Mutations in a minibinder against a Pseudomonas DUF1795 domain-containing protein

A surface that mixes hydrophobic side chains with glutamines and arginines poses two problems at once: a binder must cover the nonpolar patches while leaving the polar groups with partners or access to water. The site examined here, on a DUF1795 domain-containing protein from Pseudomonas, presented such a mixture across its strands and a neighboring helix. All structures and binding outcomes described below were computed, and none was measured.

Target sequence: MAAYLTQDLTLELGDETPEDTSMNMLAFRERGTSLVIARSPLPLGQTLQDFYQQQLTQLRERLGATISEPQAAIAGVARDIQGLETSLHFKRGEVLSYQRQLVYVLNGQNRFVALSYTKQTPLQAADLAHWEAIKAGLRLN

Starting binder, 63 residues: RLIFESYDDDDDFDIYRYRSPDGKYYFELLVPKDGKGPNFLIVYDADGNILAVMAVTDASFLQ

The predicted pose of the binder on its target:
């Protein structure tokens, strides 16, 4: 029997285990920042690094995003999230965005997870401290 | 669950725009006209600020 939990409810899904493609969007209105959590399958046979580098290459080449070289990042209260982090800025029309992104794979599930922390102006020291606290406070379920 | 709003295009992409039912979020799905590489998703808030940009391989959840 599979159960799917949200903050609001628990769903009993019987013998079917769905692929979770949900997205979470959190707004820090007083800071002017946001956090988006996205999920997708990691293709079989690909490492996190190969998959993420392919995505970053496409974002740079096709959308003109300015993206730092991804760097290894360890996150979580238990320091059990071994992922990759990059900084990115991107312009779409007249709209600018500046973000930090952490990506990782859930242990044993081949599920790619991306956390994007974004502001419409360059991230200041207080914003980066908040981002670091978010990463340090993660707990895997 | 997303509501289709409009189609547009430029030299590089077919552009599909959606909104959330509550009007708080907007989405652009960029589909390369040359058929090469992934699609891209851009997420906006109600004020037009960009919340995320990502490459996506499966956009069926929008349709």
């Amino acid at each position: 029997m599979a159960a799917y939990l949200t903050q609001d409810l628990t769903l009993e899904l019987g013998d079917e285990t769905p692929e979770d493609t949900s997205m979470n969007m959190l707004a820090f209105r007083e800071r002017g920042t946001s956090l988006v959590i996205a999920r997708s399958p990691l293709p079989l046979g690909q490492t996190l690094q190969d998959f993420y580098q392919q995505q970053l290459t496409q974002l740079r080449e096709r959308l003109g995003a300015t993206i730092s070289e991804p760097q290894a990042a360890i996150a979580g209260v238990a320091r059990d999230i071994q992922g990759l982090e990059t900084s990115l800025h991107f312009k779409r029309g007249e709209v600018l965005s500046y973000q930090r992104q952490l990506v990782y794979v859930l242990n044993g599930q081949n599920r790619f997870v991306a956390l994007s922390y974004t502001k419409q102006t360059p991230l200041q020291a207080a914003d980066l401290a908040h981002w670091e606290a978010i990463k340090a406070g993660l707990r895997l379920n | 669950r997303l509501i289709f709003e409009s189609y547009d295009d430029d030299d590089d992409f077919d552009i599909y725009r959606y909104r959330s039912p509550d009007g708080k979020y907007y989405f652009e799905l960029l589909v390369p006209k040359d058929g090469k590489g992934p699609n891209f998703l851009i997420v906006y808030d109600a004020d037009g600020n960009i919340l995320a940009v990502m490459a996506v391989t499966d956009a069926s959840f929008l349709q």

Each design was made from the best one so far, called the template, and compared with it. Residues belong to the binder unless identified as the target's. Because mutations came in groups, individual contributions could only be inferred.

Design 1 combined D34G, K36S and L41Q, and came out behind in the prediction. In the template, loop residue D34 formed a salt bridge with target R62, and K36 made a backbone hydrogen bond to the same arginine. Both links disappeared, as did backbone bonds to target Q55 and Q120, while position 41 still only grazed target M23. Releasing the loop from the target helix was a plausible cost.

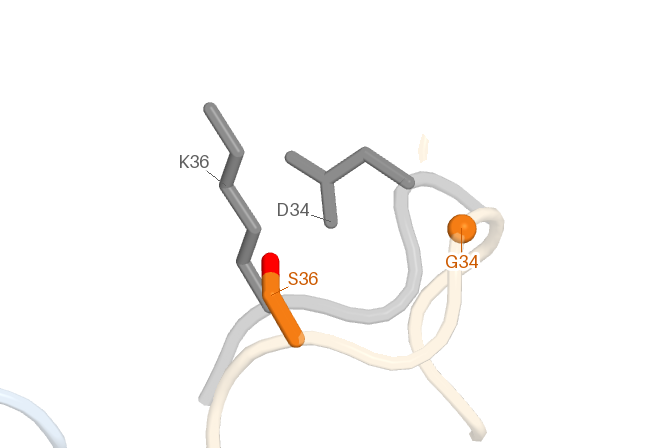
K36S and D34G, with the old binder laid onto the new pose, old side chains gray and new ones orange; target residues, blue in close-ups, are too distant to be drawn here. Here and below, any dashes link polar atoms that lie close in one sampled model; the text counts only contacts that most of the models share.

Design 2 carried L2H, D9E and L51A. Its predicted affinity was higher, and it became the template. Positions 2 and 9 made no lasting contact with the target before or after. Strand residue 51 kept its backbone hydrogen bond to target T118, an interaction that needs no large side chain. Nearby, V53 gained a backbone bond to target Q99 and A55 lost one to target Q55, suggesting that alanine let the strand settle differently.

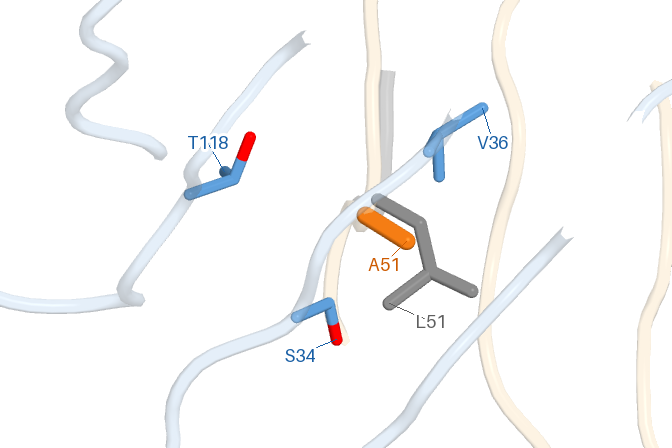
L51A with target S34, V36 and T118.

Design 3, with Y25V, Y44Q, A51I and M54Y, was computed to be unfavorable. V25 still met target M25, Y54 still met target M23 and A38, and Q44 gave up only a marginal contact with target R92. The larger I51 reached target S34 and V36, and new backbone bonds formed, but P32, L41 and V53 lost their packing against target R62, M23 and L88, respectively. These mixed changes did not clearly explain the result.

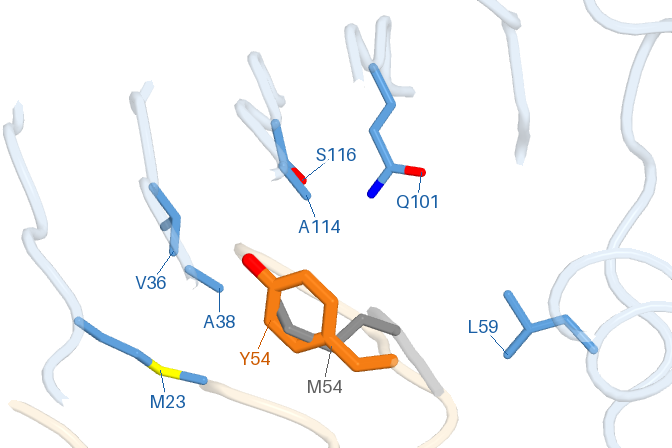
M54Y with nearby target residues, including M23, V36 and A38.

Design 4 introduced F13Y, D34P, A55P and F61N and was far less likely to bind, by the model. No reliable bound arrangement emerged. In the template, F13 lay against target R62 and L63, D34 paired with that arginine, A55 met target Q55, and F61 covered target M23. Proline lacks a backbone NH and may have disrupted the strand at position 55.

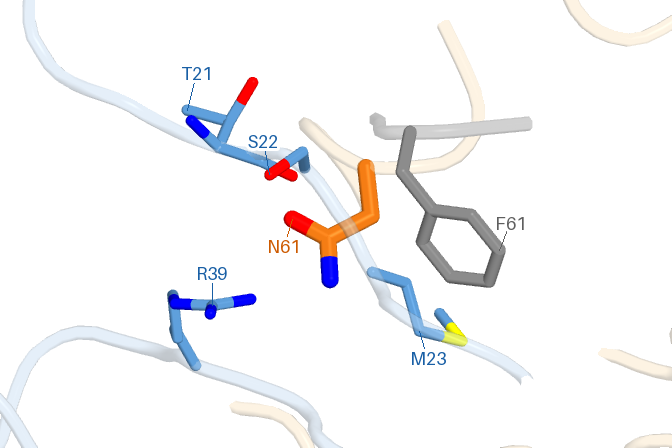
F61N with target T21, S22, M23 and R39.

With F13T, V53M and F61W, design 5 fell far behind in the prediction. It too could not be placed with confidence, so its contacts were unknown. Besides replacing the same two phenylalanines, it altered V53, which had rested against target L88 and F90. A long, flexible methionine may have suited that strand position less well than compact, branched valine.

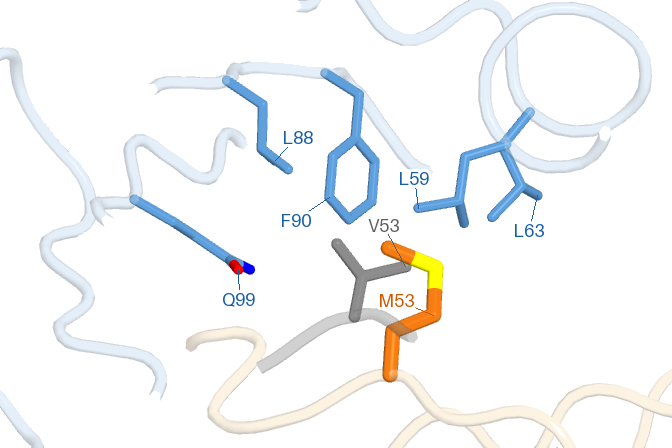
V53M with target L59, L63, L88, F90 and Q99.

Design 6, bearing K24R, F40I and V43I, came out ahead in the prediction and replaced the template. On its strand, I40 retained the phenylalanine's contacts with Q58, L59 and L63 of the target helix, though not with target R62. I43 packed against target M23 and M25, which valine had only brushed, and R24 made no stable contact. Although some packing was lost elsewhere, K36 and P38 gained backbone hydrogen bonds to target Q58. The smaller residue at 40 may have let this loop approach the helix, while the larger one at 43 better covered the methionines.

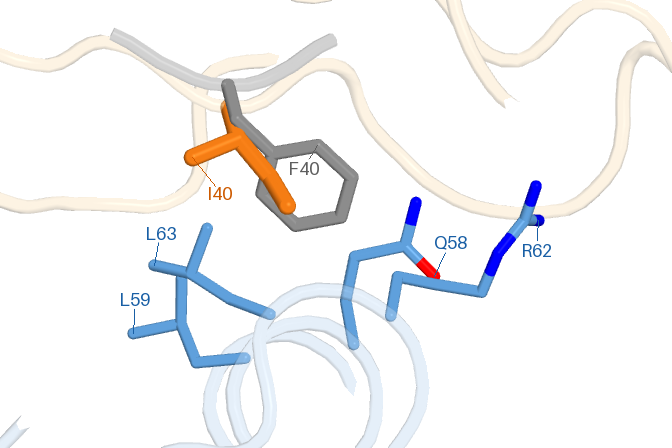
F40I with target Q58, L59, R62 and L63.

Design 7 added R1G, D12E, G23S and P38Q. The model rated it more likely to bind, and all four mutations were carried forward. Positions 1 and 23 stayed off the target, and position 12 remained at the fringe of target R62. Loop residue 38 seemed the likeliest contributor: glutamine kept the backbone bond to target Q58, shifted its packing from that residue to target F51 and Q55, and hydrogen-bonded to the latter, as a proline side chain cannot. A55 also regained its backbone bond, and P32 and I40 their contacts with target R62.

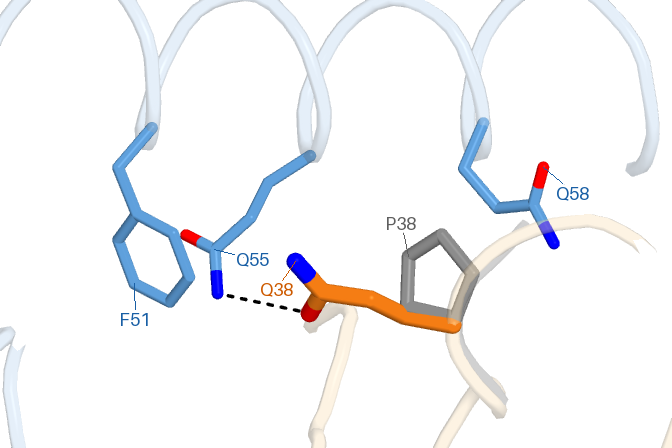
P38Q with target F51, Q55 and Q58.

For design 8, containing K36Q, Q38L, I40H and A51Y, predicted affinity was much lower. Q36 lost the backbone bond to target Q58, and L38 no longer engaged target F51 or Q55. H40 placed a more polar ring against target L59 and L63. Y51 reached target M25, S34 and V36, yet V53 lost its hold on target L88 and Q99. As in design 3, bulk at 51 may have displaced the rest of the strand.

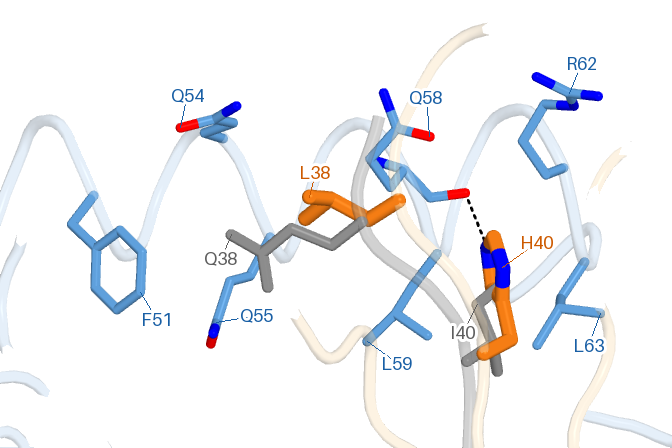
I40H and Q38L with target residues including F51, Q55, Q58, L59 and L63.

Design 9 comprised R24G, L41M and A52G and was computed to be strongly unfavorable. G24 removed a positive charge near target R29, ordinarily a relief, and M41 preserved packing on target M23. G52, however, lacked the methyl group that had rested on target V36, and glycine tends to loosen strands. Consistent with such loosening, V53 parted from target L88, although it gained a backbone bond to target Q101. Q38 also lost its contacts with target Q55.

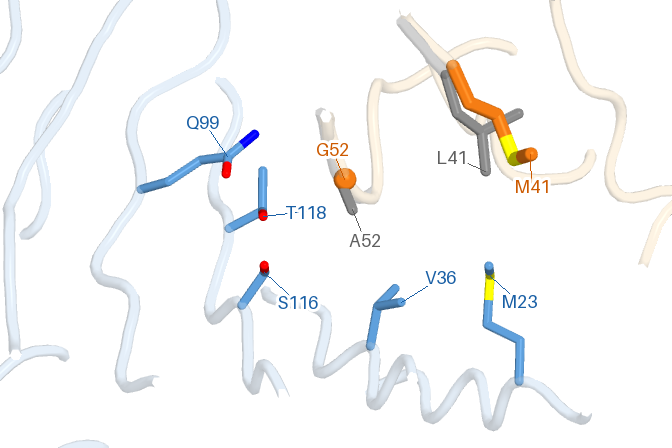
A52G and L41M with target M23, V36, Q99, S116 and T118.

Q38R, I43V, I50Y and F61Y put design 10 far behind the template in the prediction. R38 stayed on target F51 but lost target Q55, V43 only skimmed target M25, and Y61 still met target M23. Loop residue I50 had nestled against target F90, V95 and S97, whereas tyrosine lay against target S34, T118 and Q120. Leaving a largely hydrophobic patch for a polar one probably contributed.

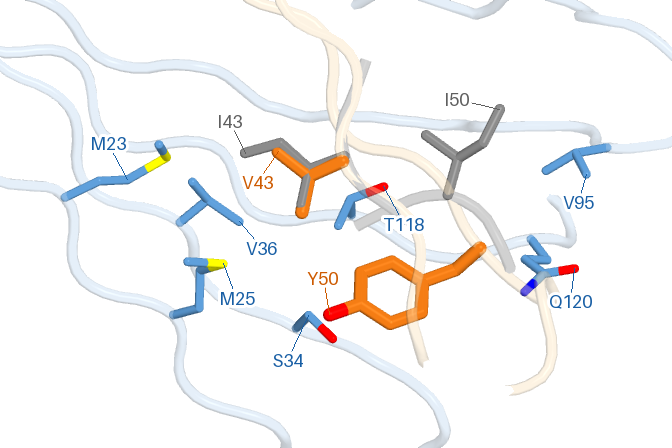
I50Y and I43V with target residues including M23, M25, S34, T118 and Q120.

Design 11 contained E28Q, K36A, Q38M and F61S, and its predicted affinity was about unchanged, so the template was retained. Q28 gave up the salt bridge to target R92, and S61 most of the contact with target M23. A36 kept both backbone bonds to target Q58 and R62, which evidently did not require lysine. M38 lost the hydrogen bond to target Q55 but still lay along target F51 and Q55, suggesting that an unbranched side chain of similar reach could serve.

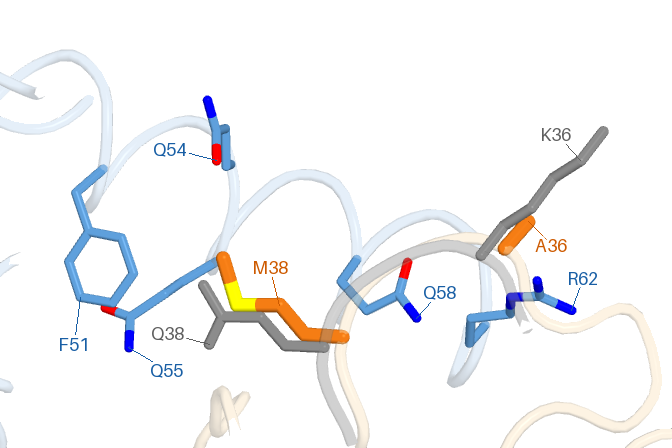
Q38M and K36A with target F51, Q54, Q55, Q58 and R62.

Design 12 joined the reversions Q38P and I40F to A52F, and the model found it much less likely to bind. P38 withdrew from target F51 and Q55, while F40 touched the same helix residues as isoleucine. F52 spread beyond target V36 to target M23, A38 and S116, but neighboring V53 lost its contacts with target L88 and Q99. The ring may have wedged the strand away from the target.

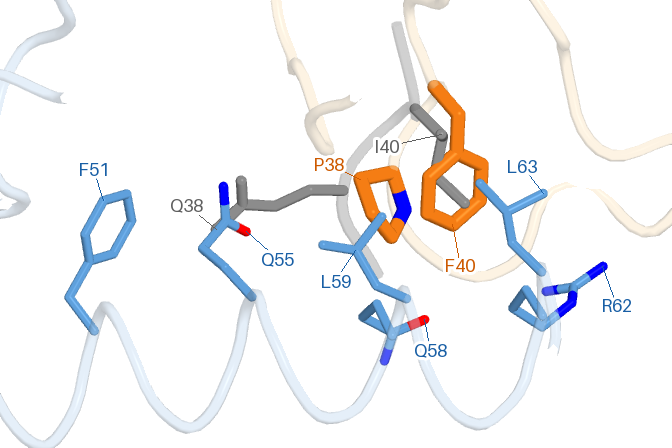
I40F and Q38P with target F51, Q55, Q58, L59, R62 and L63.

In design 13, Y25R, F27R and A52I lowered predicted affinity sharply. Both aromatic strand residues had packed against target M25, and neither arginine held any contact. Aromatic rings pair well with methionine, so their loss was a likely cost. I52 kept target V36 and added target S116, while K36 and Q38 lost hydrogen bonds to the target helix.

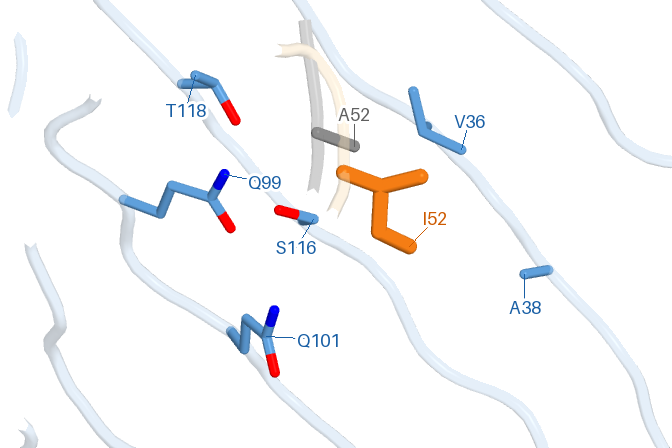
A52I with target residues including V36, A38 and S116.

Design 14, made with I15R, L41G and Y44N, was highly unfavorable in the computation. N44 formed a hydrogen bond to target R92, which tyrosine had scarcely reached, but R15 and L30 lost contact with that arginine. G41 no longer covered target M23, and F27 shifted onto it from target M25. The new polar bond apparently could not offset the disturbed packing.

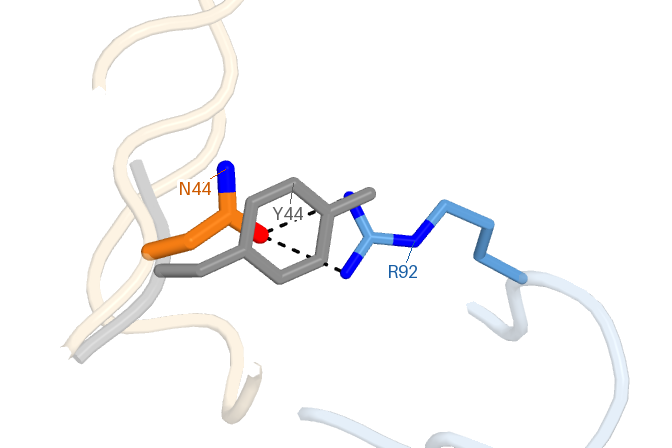
Y44N with target R92.

Design 15 carried I50L, M54V and A55V and came out far behind in the prediction. L50 kept target F90 and S97 but missed target V95, V54 remained on target A38, and V55 added target L59. K36 and Q38 lost hydrogen bonds to target Q58 and Q55, respectively. Since all three positions stayed hydrophobic, shape appeared to matter, although the contacts only partly explained so large a drop.

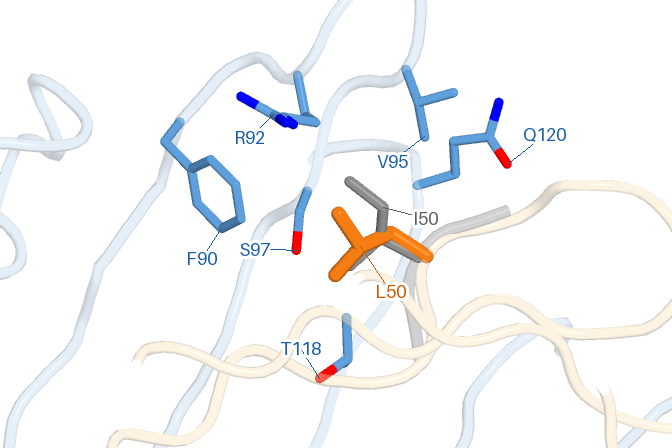
I50L with target residues including F90, V95 and S97.

Design 16 combined L30Q, N49T and I50S, and its predicted affinity was far lower. Q30 traded packing on target R92 for a hydrogen bond to target R62, whose salt bridge passed from binder D34 to D10. T49 lost the hydrogen bond to target Q120. Serine at 50 left target F90, V95 and S97 altogether, presumably being too small and polar for that patch.

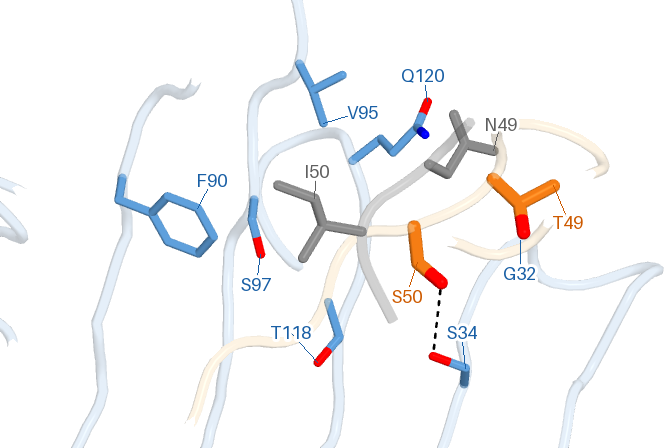
I50S and N49T with target residues including F90, V95, S97 and Q120.

The best overall was design 7, which had a confidently modelled interface and was predicted to bind far better than the starting binder. It carried R1G, L2H, D9E, D12E, G23S, K24R, P38Q, F40I, V43I and L51A.

Final sequence: GHIFESYDEDDEFDIYRYRSPDSRYYFELLVPKDGKGQNILIIYDADGNIAAVMAVTDASFLQ

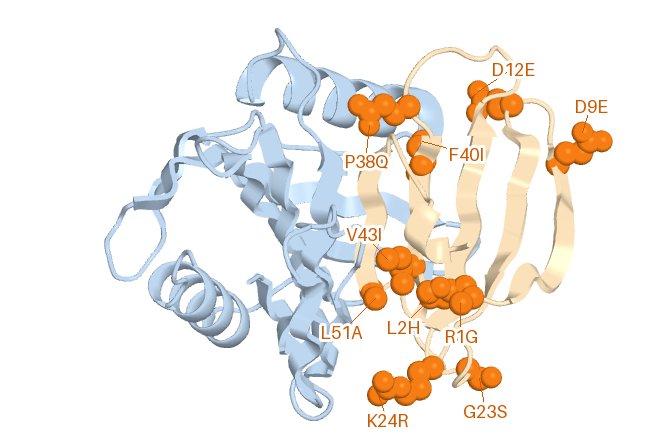
The final complex, with the target pale blue, the binder pale orange and side chains that differ from the start as orange spheres.

Taken together, the predictions favored a binder strand held to the target by backbone hydrogen bonds, with compact side chains: alanine at 51, 52 and 55, and valine at 53 against target L88 and F90. Around it they favored isoleucine at 50 for target F90 and V95, at 40 for target L59 and L63, and at 43 for target M25, alongside aromatic residues at 25 and 27. At the target helix, the preferred loop offered aspartate at 34 to target R62, backbone bonds at 36, and glutamine or methionine at 38 along target F51 and Q55. With the caution that no mutation was tested alone, the predictions argued against glycine or proline in the contacting strands, added bulk at 51 to 53, reshaping position 50, and polar or charged replacements at 25, 27 and 40.